On the periplasmic mercury ion-binding protein, this antibody Fv covers a patch of helices and neighbouring loops, where exposed aromatic and other nonpolar side chains lie among polar groups and lysines. All the structures and binding effects described here come from computation, and none has been measured.

The target sequence is: MKKIALLTLLALTSLTAFAKQQTVTLVVPTMNCVTCPFTVKKALQNVEGVSKAEVTFETKLAVVTFDDEKTTVNTLTEATKNVGYPSTIK

The starting antibody is: VH: QVQLVQSGAEVKKPGASVKVSCKAFGYTFTNKVMHWVRQAPGQGLEWVGWIFPATGETRYAQKFQGRVTMTRDTSISTAYMELSRLRSDDTAVYYCARHSNSEDGDSTLYWGQGTMVTVSS VL: DIQMTQSPSSVSASVGDRVTIACQASQSIDNILNWYQQRPGKAPQLLIYKASSLHSGVPSRFSGSGSGTDFTLTINSLQPEDFATYYCQQLYSEPLTFGGGTKLEIK

The two are predicted to dock like this:
Amino acid sequence: MKKIALLTLLALTSLTAFAKQQTVTLVVPTMNCVTCPFTVKKALQNVEGVSKAEVTFETKLAVVTFDDEKTTVNTLTEATKNVGYPSTIK
Amino acid sequence: QVQLVQSGAEVKKPGASVKVSCKAFGYTFTNKVMHWVRQAPGQGLEWVGWIFPATGETRYAQKFQGRVTMTRDTSISTAYMELSRLRSDDTAVYYCARHSNSEDGDSTLYWGQGTMVTVSS
Amino acid sequence: DIQMTQSPSSVSASVGDRVTIACQASQSIDNILNWYQQRPGKAPQLLIYKASSLHSGVPSRFSGSGSGTDFTLTINSLQPEDFATYYCQQLYSEPLTFGGGTKLEIK
């Protein structure tokens, strides 16, 4: 009984957390340097509602987790464009 | 218009320290990586390291670890490079260089005018 | 560290000549390589990025090629203002190493 209730509570809390968070992958083809990800990551982190931004030089991808009630994909791509790194959704 | 203005020439004795400044104009200082590169007289270019002004994070070439410190003051859009325990082979022009990208994927360094540091007894 | 080897160290040529400068990386850097021109007494300026892409405002007589470890800069129809030293730089891995430079002298 108690063990089943704990697993049910964890499943519910995980489900509700995902329902408010979205994860998208942006293609950032102009990251042509090992230092480029720092600028892109900072631009994404400055957007209200972004909780995680993982930017990888080797793949030229930015994986962004955000609150879809606070921001949009268009806001994310504008943020990277404004610092010189245009991006598109994958 | 982007401009990087560096502090004036320095003459130092071995064992001293030098701090070179680089004031940025015409862009958002915190949004771009700032590199430092040096060039000894008649020699090639040597990368010293970089600072990211938004966070203060730095990376140094191994050769300079323990002797170089890069800092910034975001309130006056200025980056600094301090090199300690100077030797005669540290005599060089020291450049700051902002990392820049265009929408076409142009990735480059825009350079300051350079600061001559002469280390002599 | 990735070593960048430029050759020749100097070259003497006439106006109108075609000049080729080589740059070799000690390991693959894909195409993450820039070429710079440095005129006497001046800071370096970008010519080529991403091995073969011409920087805005650079004359079309400049071209770059290569990927992996072997790269070239070519100047077609050399002009008097091309008297300078040329450097390659890799931006693939820290430290961001430069080649030793090629000094181009006008006969």
């Amino acid at each position: 009984m108690k063990k089943i209730a704990l697993l049910t509570l964890l499943a519910l809390t995980s489900l509700t957390a995902f329902a408010k968070q979205q994860t998208v992958t942006l293609v950032v083809p102009t990251m042509n340097c090992v230092t480029c990800p720092f600028t892109v990551k900072k631009a994404l982190q400055n957007v209200e509602g972004v909780s995680k931004a993982e930017v990888t030089f080797e793949t030229k991808l930015a994986v962004v987790t955000f609150d879809d009630e606070k921001t949009t994909v268009n806001t994310l791509t504008e943020a990277t464009k404004n610092v010189g790194y245009p991006s598109t959704i994958k | 218009q982007v401009q990087l203005v560096q502090s004036g020439a320095e003459v130092k004795k071995p064992g001293a320290s030098v701090k070179v400044s680089c004031k940025a104009f015409g862009y958002t200082f915190t949004n771009k990586v700032m590199h430092w590169v040096r060039q000894a007289p008649g020699q090639g270019l040597e990368w010293v390291g970089w600072i990211f002004p938004a966070t203060g994070e730095t990376r140094y070439a191994q050769k300079f670890q323990g002797r170089v410190t890069m800092t910034r003051d975001t309130s006056i859009s200025t980056a600094y490079m301090e090199l300690s325990r100077l030797r005669s082979d540290d005599t060089a022009v020291y450049y700051c260089a902002r990392h820049s990208n265009s929408e076409d994927g142009d990735s480059t360094l825009y350079w300051g005018q350079g600061t001559m540091v002469t280390v002599s007894s | 560290d990735i070593q960048m080897t430029q050759s020749p160290s100097s070259v003497s040529a006439s106006v109108g000549d075609r000049v080729t400068i080589a740059c070799q990386a000690s390991q693959s850097i894909d195409n993450i390589l820039n070429w710079y021109q440095q005129r006497p007494g001046k800071a370096p300026q970008l010519l080529i990025y991403k091995a073969s892409s011409l920087h805005s405002g650079v004359p079309s007589r400049f071209s770059g090629s290569g990927s992996g470890t072997d790269f070239t800069l070519t100047i077609n129809s050399l002009q008097p203002e091309d008297f300078a030293t040329y450097y390659c730089q890799q931006l693939y891995s820290e430290p961001l190493t430069f080649g030793g430079g090629t000094k181009l002298e006008i006969k």

H: and L: mark the antibody's heavy and light chains, each numbered sequentially, and residues without a prefix belong to the target. Each step mutates the baseline, the best design so far.

H:Asn31, in CDR-H1, hydrogen-bonds through its backbone to Thr39. Would H:p.Asn31Arg make a stronger or weaker binder? Weaker, by prediction. The variant has no reliable pose, so its contacts cannot tell us why, though a long, charged side chain may be hard to accommodate here.

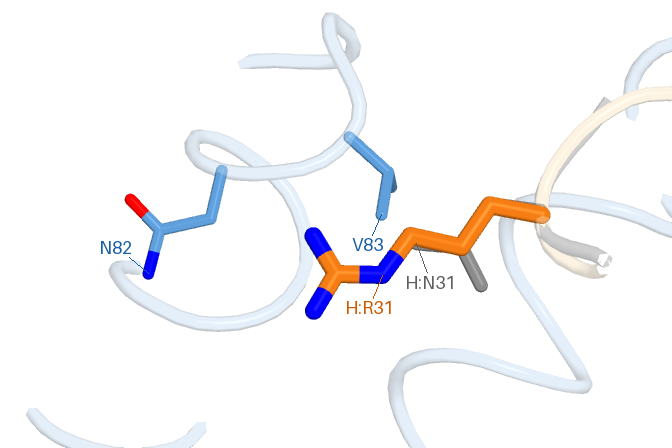
H:p.Asn31Arg is overlaid on the baseline pose near Asn82 and Val83, with the old side chain gray, the new one orange and target residues blue. Throughout, dashed lines are the polar contacts of just the one model drawn; the text follows the consensus of the predictions, so the two can differ.

L:Ile32, in CDR-L1, rests against Asn32 and Phe57. Is L:p.Ile32Phe worth pursuing? No, it is predicted to bind worse. Its placement on the target is uncertain, and one possible reason is that phenylalanine is too bulky for this space.

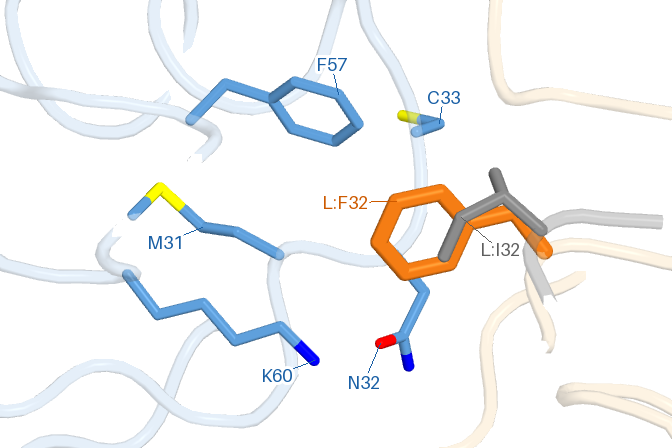
L:p.Ile32Phe is shown with Met31, Asn32, Cys33, Phe57 and Lys60.

L:Tyr92, in CDR-L3, also lies against Phe57. Is L:p.Tyr92Glu an upgrade? No, a predicted downgrade. No dependable pose emerges, but a charged carboxylate is probably a poor substitute for a ring beside an aromatic partner.

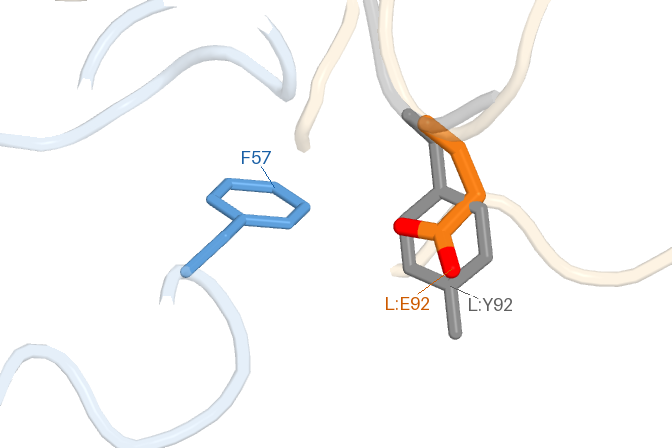
L:p.Tyr92Glu is overlaid on the baseline pose beside Phe57.

H:His99, in CDR-H3, contacts Cys33 and hydrogen-bonds to Thr35. Would H:p.His99Ile strengthen or weaken binding? Neither: computed binding is comparable, and the baseline stays. Isoleucine only grazes Thr35, while H:Asn101 leaves Thr30 and Tyr85 to lie against Asn32 and bond to its backbone. This rearrangement may offset what the histidine supplied.

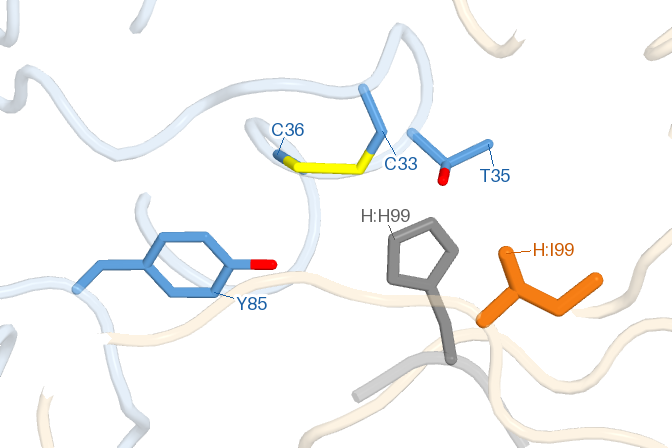
H:p.His99Ile is shown with Cys33, Thr35, Cys36 and Tyr85.

H:Phe52, in CDR-H2, covers Phe38, Thr39 and Lys42 on a target helix. Is H:p.Phe52Tyr worth pursuing? Yes, it is predicted to bind better, and it becomes the baseline. Tyrosine keeps Phe38 and Lys42 but lets go of Thr39. Lys42 loses its contact with H:Ala54 and forms a salt bridge with H:Glu57. The ring seems to preserve the packing, while its hydroxyl may make a more suitable neighbour for that charged pair.

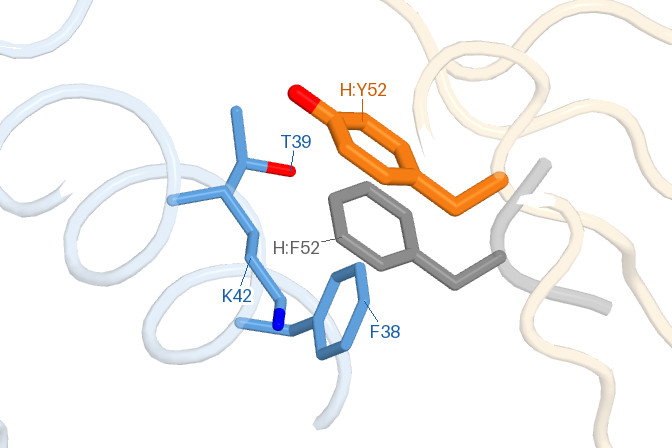
H:p.Phe52Tyr is shown with Phe38, Thr39 and Lys42.

L:Ile32 still sits against Asn32 and Phe57. Is L:p.Ile32His an upgrade? No, more of a sidegrade in the model, so isoleucine stays. Histidine retains both contacts and adds a hydrogen bond to the Asn32 backbone. Its ring is smaller than phenylalanine's and apparently fits, but the cost of shedding water may cancel the new bond.

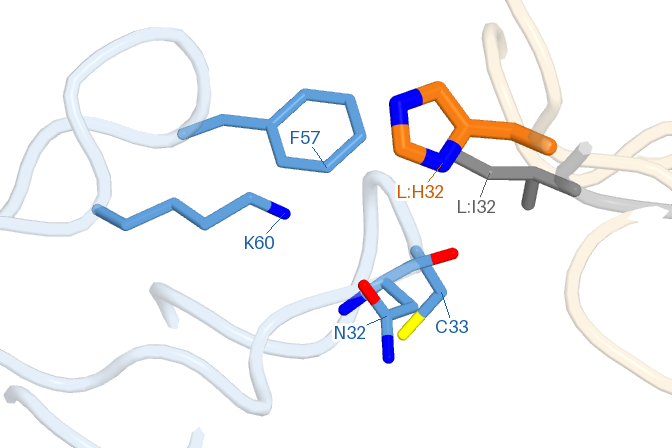
L:p.Ile32His is shown with Asn32, Cys33, Phe57 and Lys60.

H:Tyr52 presses against Phe38 and Lys42. With H:p.Tyr52Ile, would you expect a stronger or weaker binder? Far weaker, by prediction, and without a trustworthy pose. Since phenylalanine and tyrosine both cover this helix, the position probably needs a broad, flat ring that a branched side chain cannot imitate.

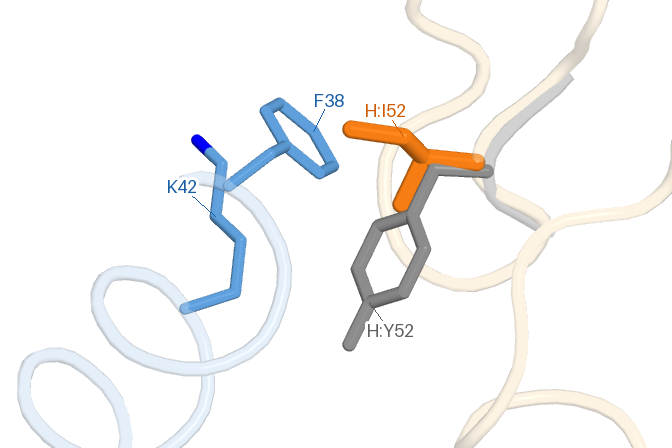
H:p.Tyr52Ile is overlaid on the baseline pose beside Phe38 and Lys42.

L:Glu94, in CDR-L3, only brushes Val34 and Thr35. Is L:p.Glu94Val worth pursuing? No, predicted binding is far worse, and the complex cannot be modelled with confidence. The glutamate's faint contacts do not explain so large a loss.

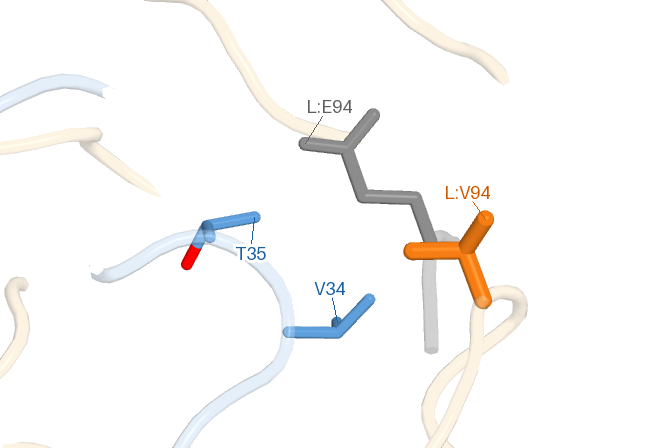
L:p.Glu94Val is shown with Val34 and Thr35.

L:Leu91, in CDR-L3, touches Cys33 and shares a backbone-to-backbone hydrogen bond with Val34. Is L:p.Leu91Asp an upgrade? Yes, a predicted upgrade, and it joins the baseline. Aspartate keeps these interactions and adds a side-chain hydrogen bond to the Val34 backbone, although H:Asn101 slips off Tyr85. Val34 lies just before a helix, where exposed backbone NH groups often welcome a carboxylate, which plausibly explains the gain.

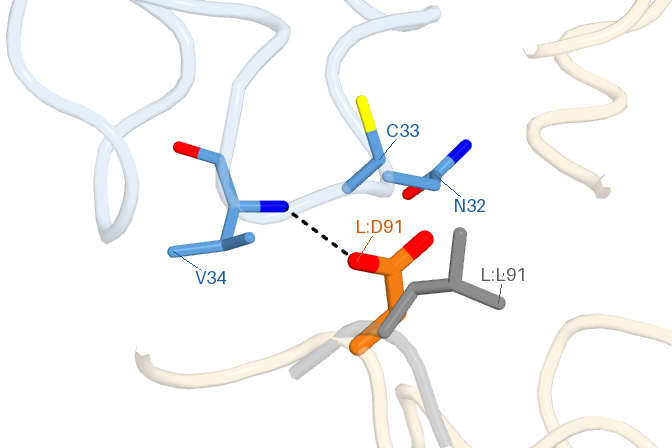
L:p.Leu91Asp is shown with Asn32, Cys33 and Val34.

H:Asn101, in CDR-H3, lightly touches Val83 and Gly84 in this baseline. Would H:p.Asn101Gly give a stronger or weaker binder? Neither: the prediction is much as before, and asparagine stays. Glycine skims Gly84 and Tyr85, and H:Ser102 gains a backbone-to-backbone hydrogen bond with Gly84. The loop's main chain may be compensating for the missing side chain.

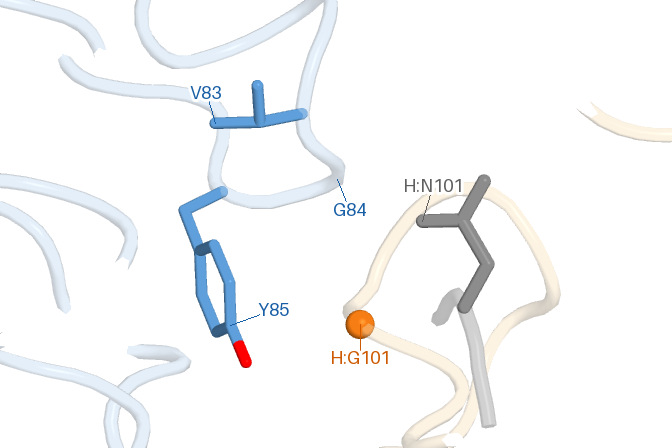
H:p.Asn101Gly is shown with Val83, Gly84 and Tyr85.

L:Glu94 now rests against Val34. Is the charge reversal L:p.Glu94Arg worth pursuing? No, it is expected to bind far worse, and its pose is unresolved. Both a small nonpolar residue and a long positive one fare badly here, suggesting that glutamate's charge or shape matters, though the contacts do not show how.

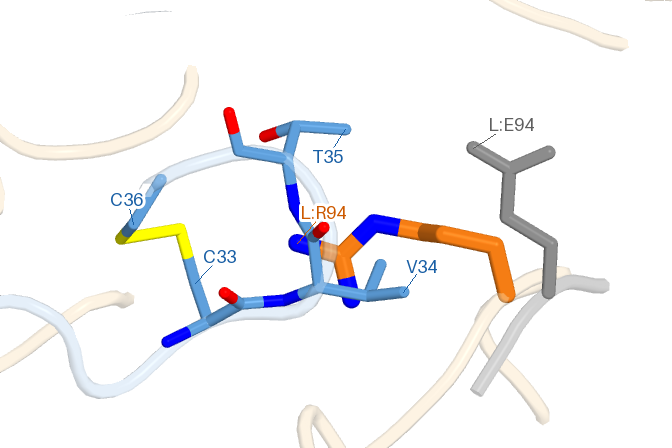
L:p.Glu94Arg is overlaid on the baseline pose near Cys33, Val34, Thr35 and Cys36.

H:Ser107, in CDR-H3, lies against Asn32. Is H:p.Ser107Met an upgrade? Yes, a computed upgrade, and it is carried forward. Methionine itself hardly meets Asn32, but H:Asn101 gains a hydrogen bond to the Gly84 backbone and L:Leu96 settles against Val34. The benefit appears indirect, perhaps because the larger side chain adjusts how the surrounding loops sit.

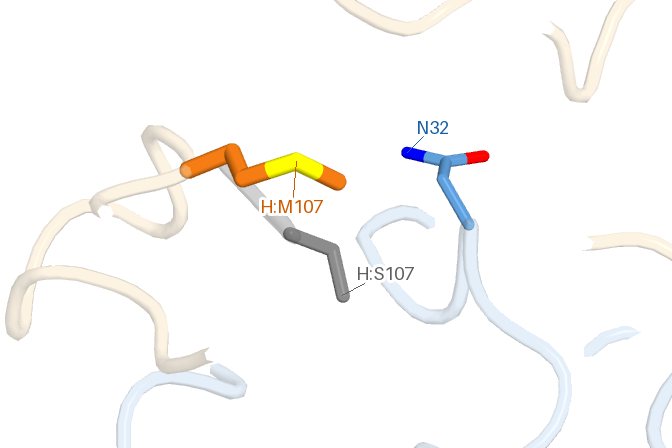
H:p.Ser107Met is shown beside Asn32, with the previous binder overlaid on the new pose.

L:Ser93, in CDR-L3, makes only glancing contact with Val34. Would L:p.Ser93Tyr make binding stronger or weaker? Neither, according to the model, so serine stays. Tyrosine touches Val34 just as lightly, so its extra surface probably goes unused.

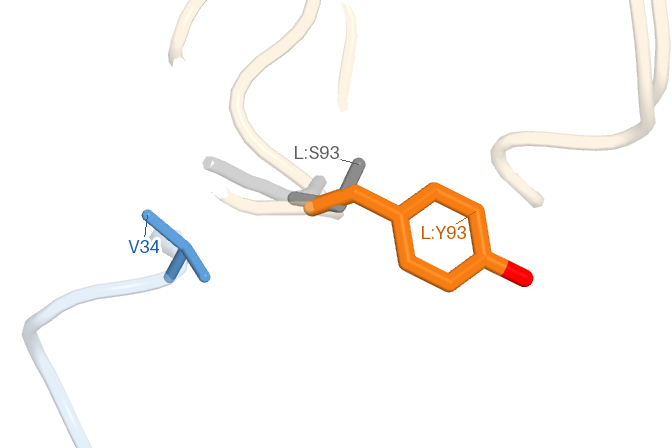
L:p.Ser93Tyr is shown with Val34.

H:Thr55, in CDR-H2, has no persistent contact with the target. Is H:p.Thr55Ser worth pursuing? No, it is predicted to bind worse. Serine makes no lasting contact either, and the bond from H:Asn101 to Gly84 disappears. Threonine's methyl group may help shape its loop, but local contacts do not explain the result.

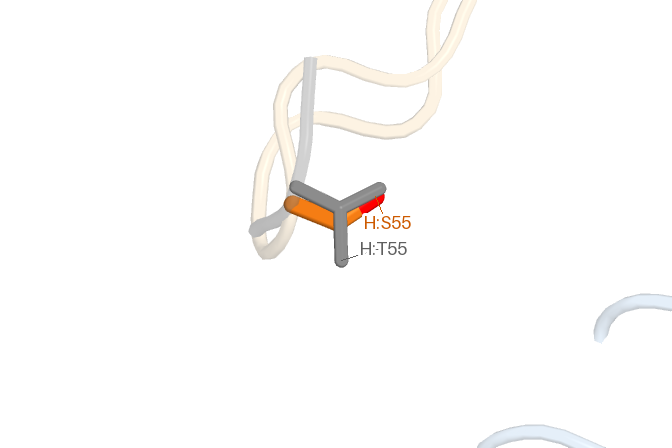
H:p.Thr55Ser is shown with no target residue close enough to draw.

H:Glu57, in CDR-H2, leans on Phe38 and forms the salt bridge with Lys42. Is H:p.Glu57Tyr an upgrade? No, a large predicted downgrade. Tyrosine still meets Phe38, but the salt bridge is gone and the pose shifts. The charge pair likely helps hold the antibody in position on the helix.

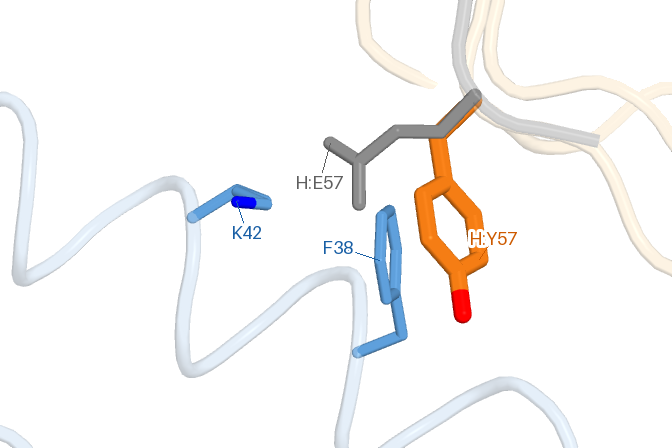
H:p.Glu57Tyr is shown with Phe38 and Lys42.

H:Trp50, in CDR-H2, spans Thr35 and Phe38. Would H:p.Trp50Tyr give a stronger or weaker binder? Far weaker, by prediction. Tyrosine keeps both partners, and H:Met107 comes to rest against Asn32 and Cys33. However, the salt bridge from H:Glu57 to Lys42 is lost, along with the bond from H:Asn101 to Gly84 and the contact between L:Leu96 and Val34. Tryptophan's larger ring system may set the spacing on which those interactions depend.

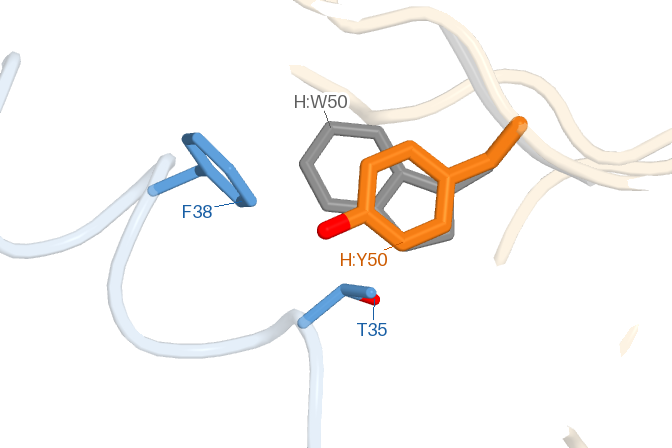
H:p.Trp50Tyr is shown with Thr35 and Phe38, with the previous binder overlaid on the new pose.

The best design combines H:p.Phe52Tyr, L:p.Leu91Asp and H:p.Ser107Met. It is predicted to bind far better than the starting antibody, and its interface is modelled with confidence.

Its sequence is: VH: QVQLVQSGAEVKKPGASVKVSCKAFGYTFTNKVMHWVRQAPGQGLEWVGWIYPATGETRYAQKFQGRVTMTRDTSISTAYMELSRLRSDDTAVYYCARHSNSEDGDMTLYWGQGTMVTVSS VL: DIQMTQSPSSVSASVGDRVTIACQASQSIDNILNWYQQRPGKAPQLLIYKASSLHSGVPSRFSGSGSGTDFTLTINSLQPEDFATYYCQQDYSEPLTFGGGTKLEIK

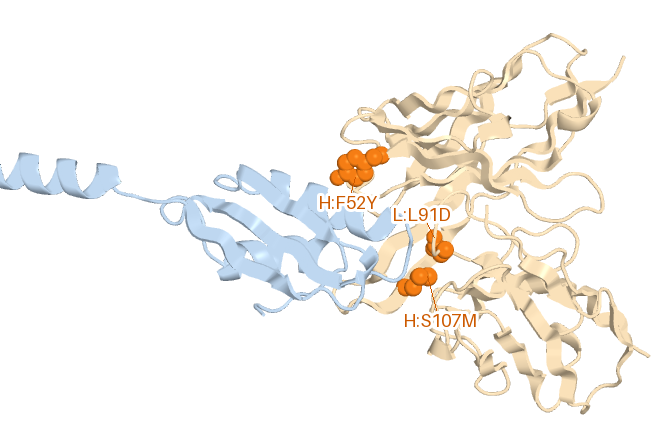
The whole final complex is shown with the target pale blue, the antibody pale orange and the mutated side chains as orange spheres.

Along the helix bearing Thr35, Phe38 and Lys42, the predictions favor broad aromatic cover beside a negative charge: H:Trp50, H:Tyr52 and H:Glu57. Around Cys33 and Val34, they favor L:Asp91 as a hydrogen-bond acceptor for the target backbone, with L:Glu94 retained. Phe57 appears to suit an aromatic residue at L:92 and a medium-sized one, isoleucine or histidine, at L:32. In CDR-H3, methionine is preferred to serine at H:107, while H:99 and H:101 each tolerate the substitution tried.

The predictions argue most strongly against shrinking the ring at H:50, removing it at H:52, or giving up the glutamate at H:57 or L:94. They also disfavor arginine at H:31, phenylalanine at L:32, glutamate at L:92 and serine at H:55. Overall, they favor side chains that preserve or extend the surrounding network of contacts, even where the residue itself hardly reaches the target.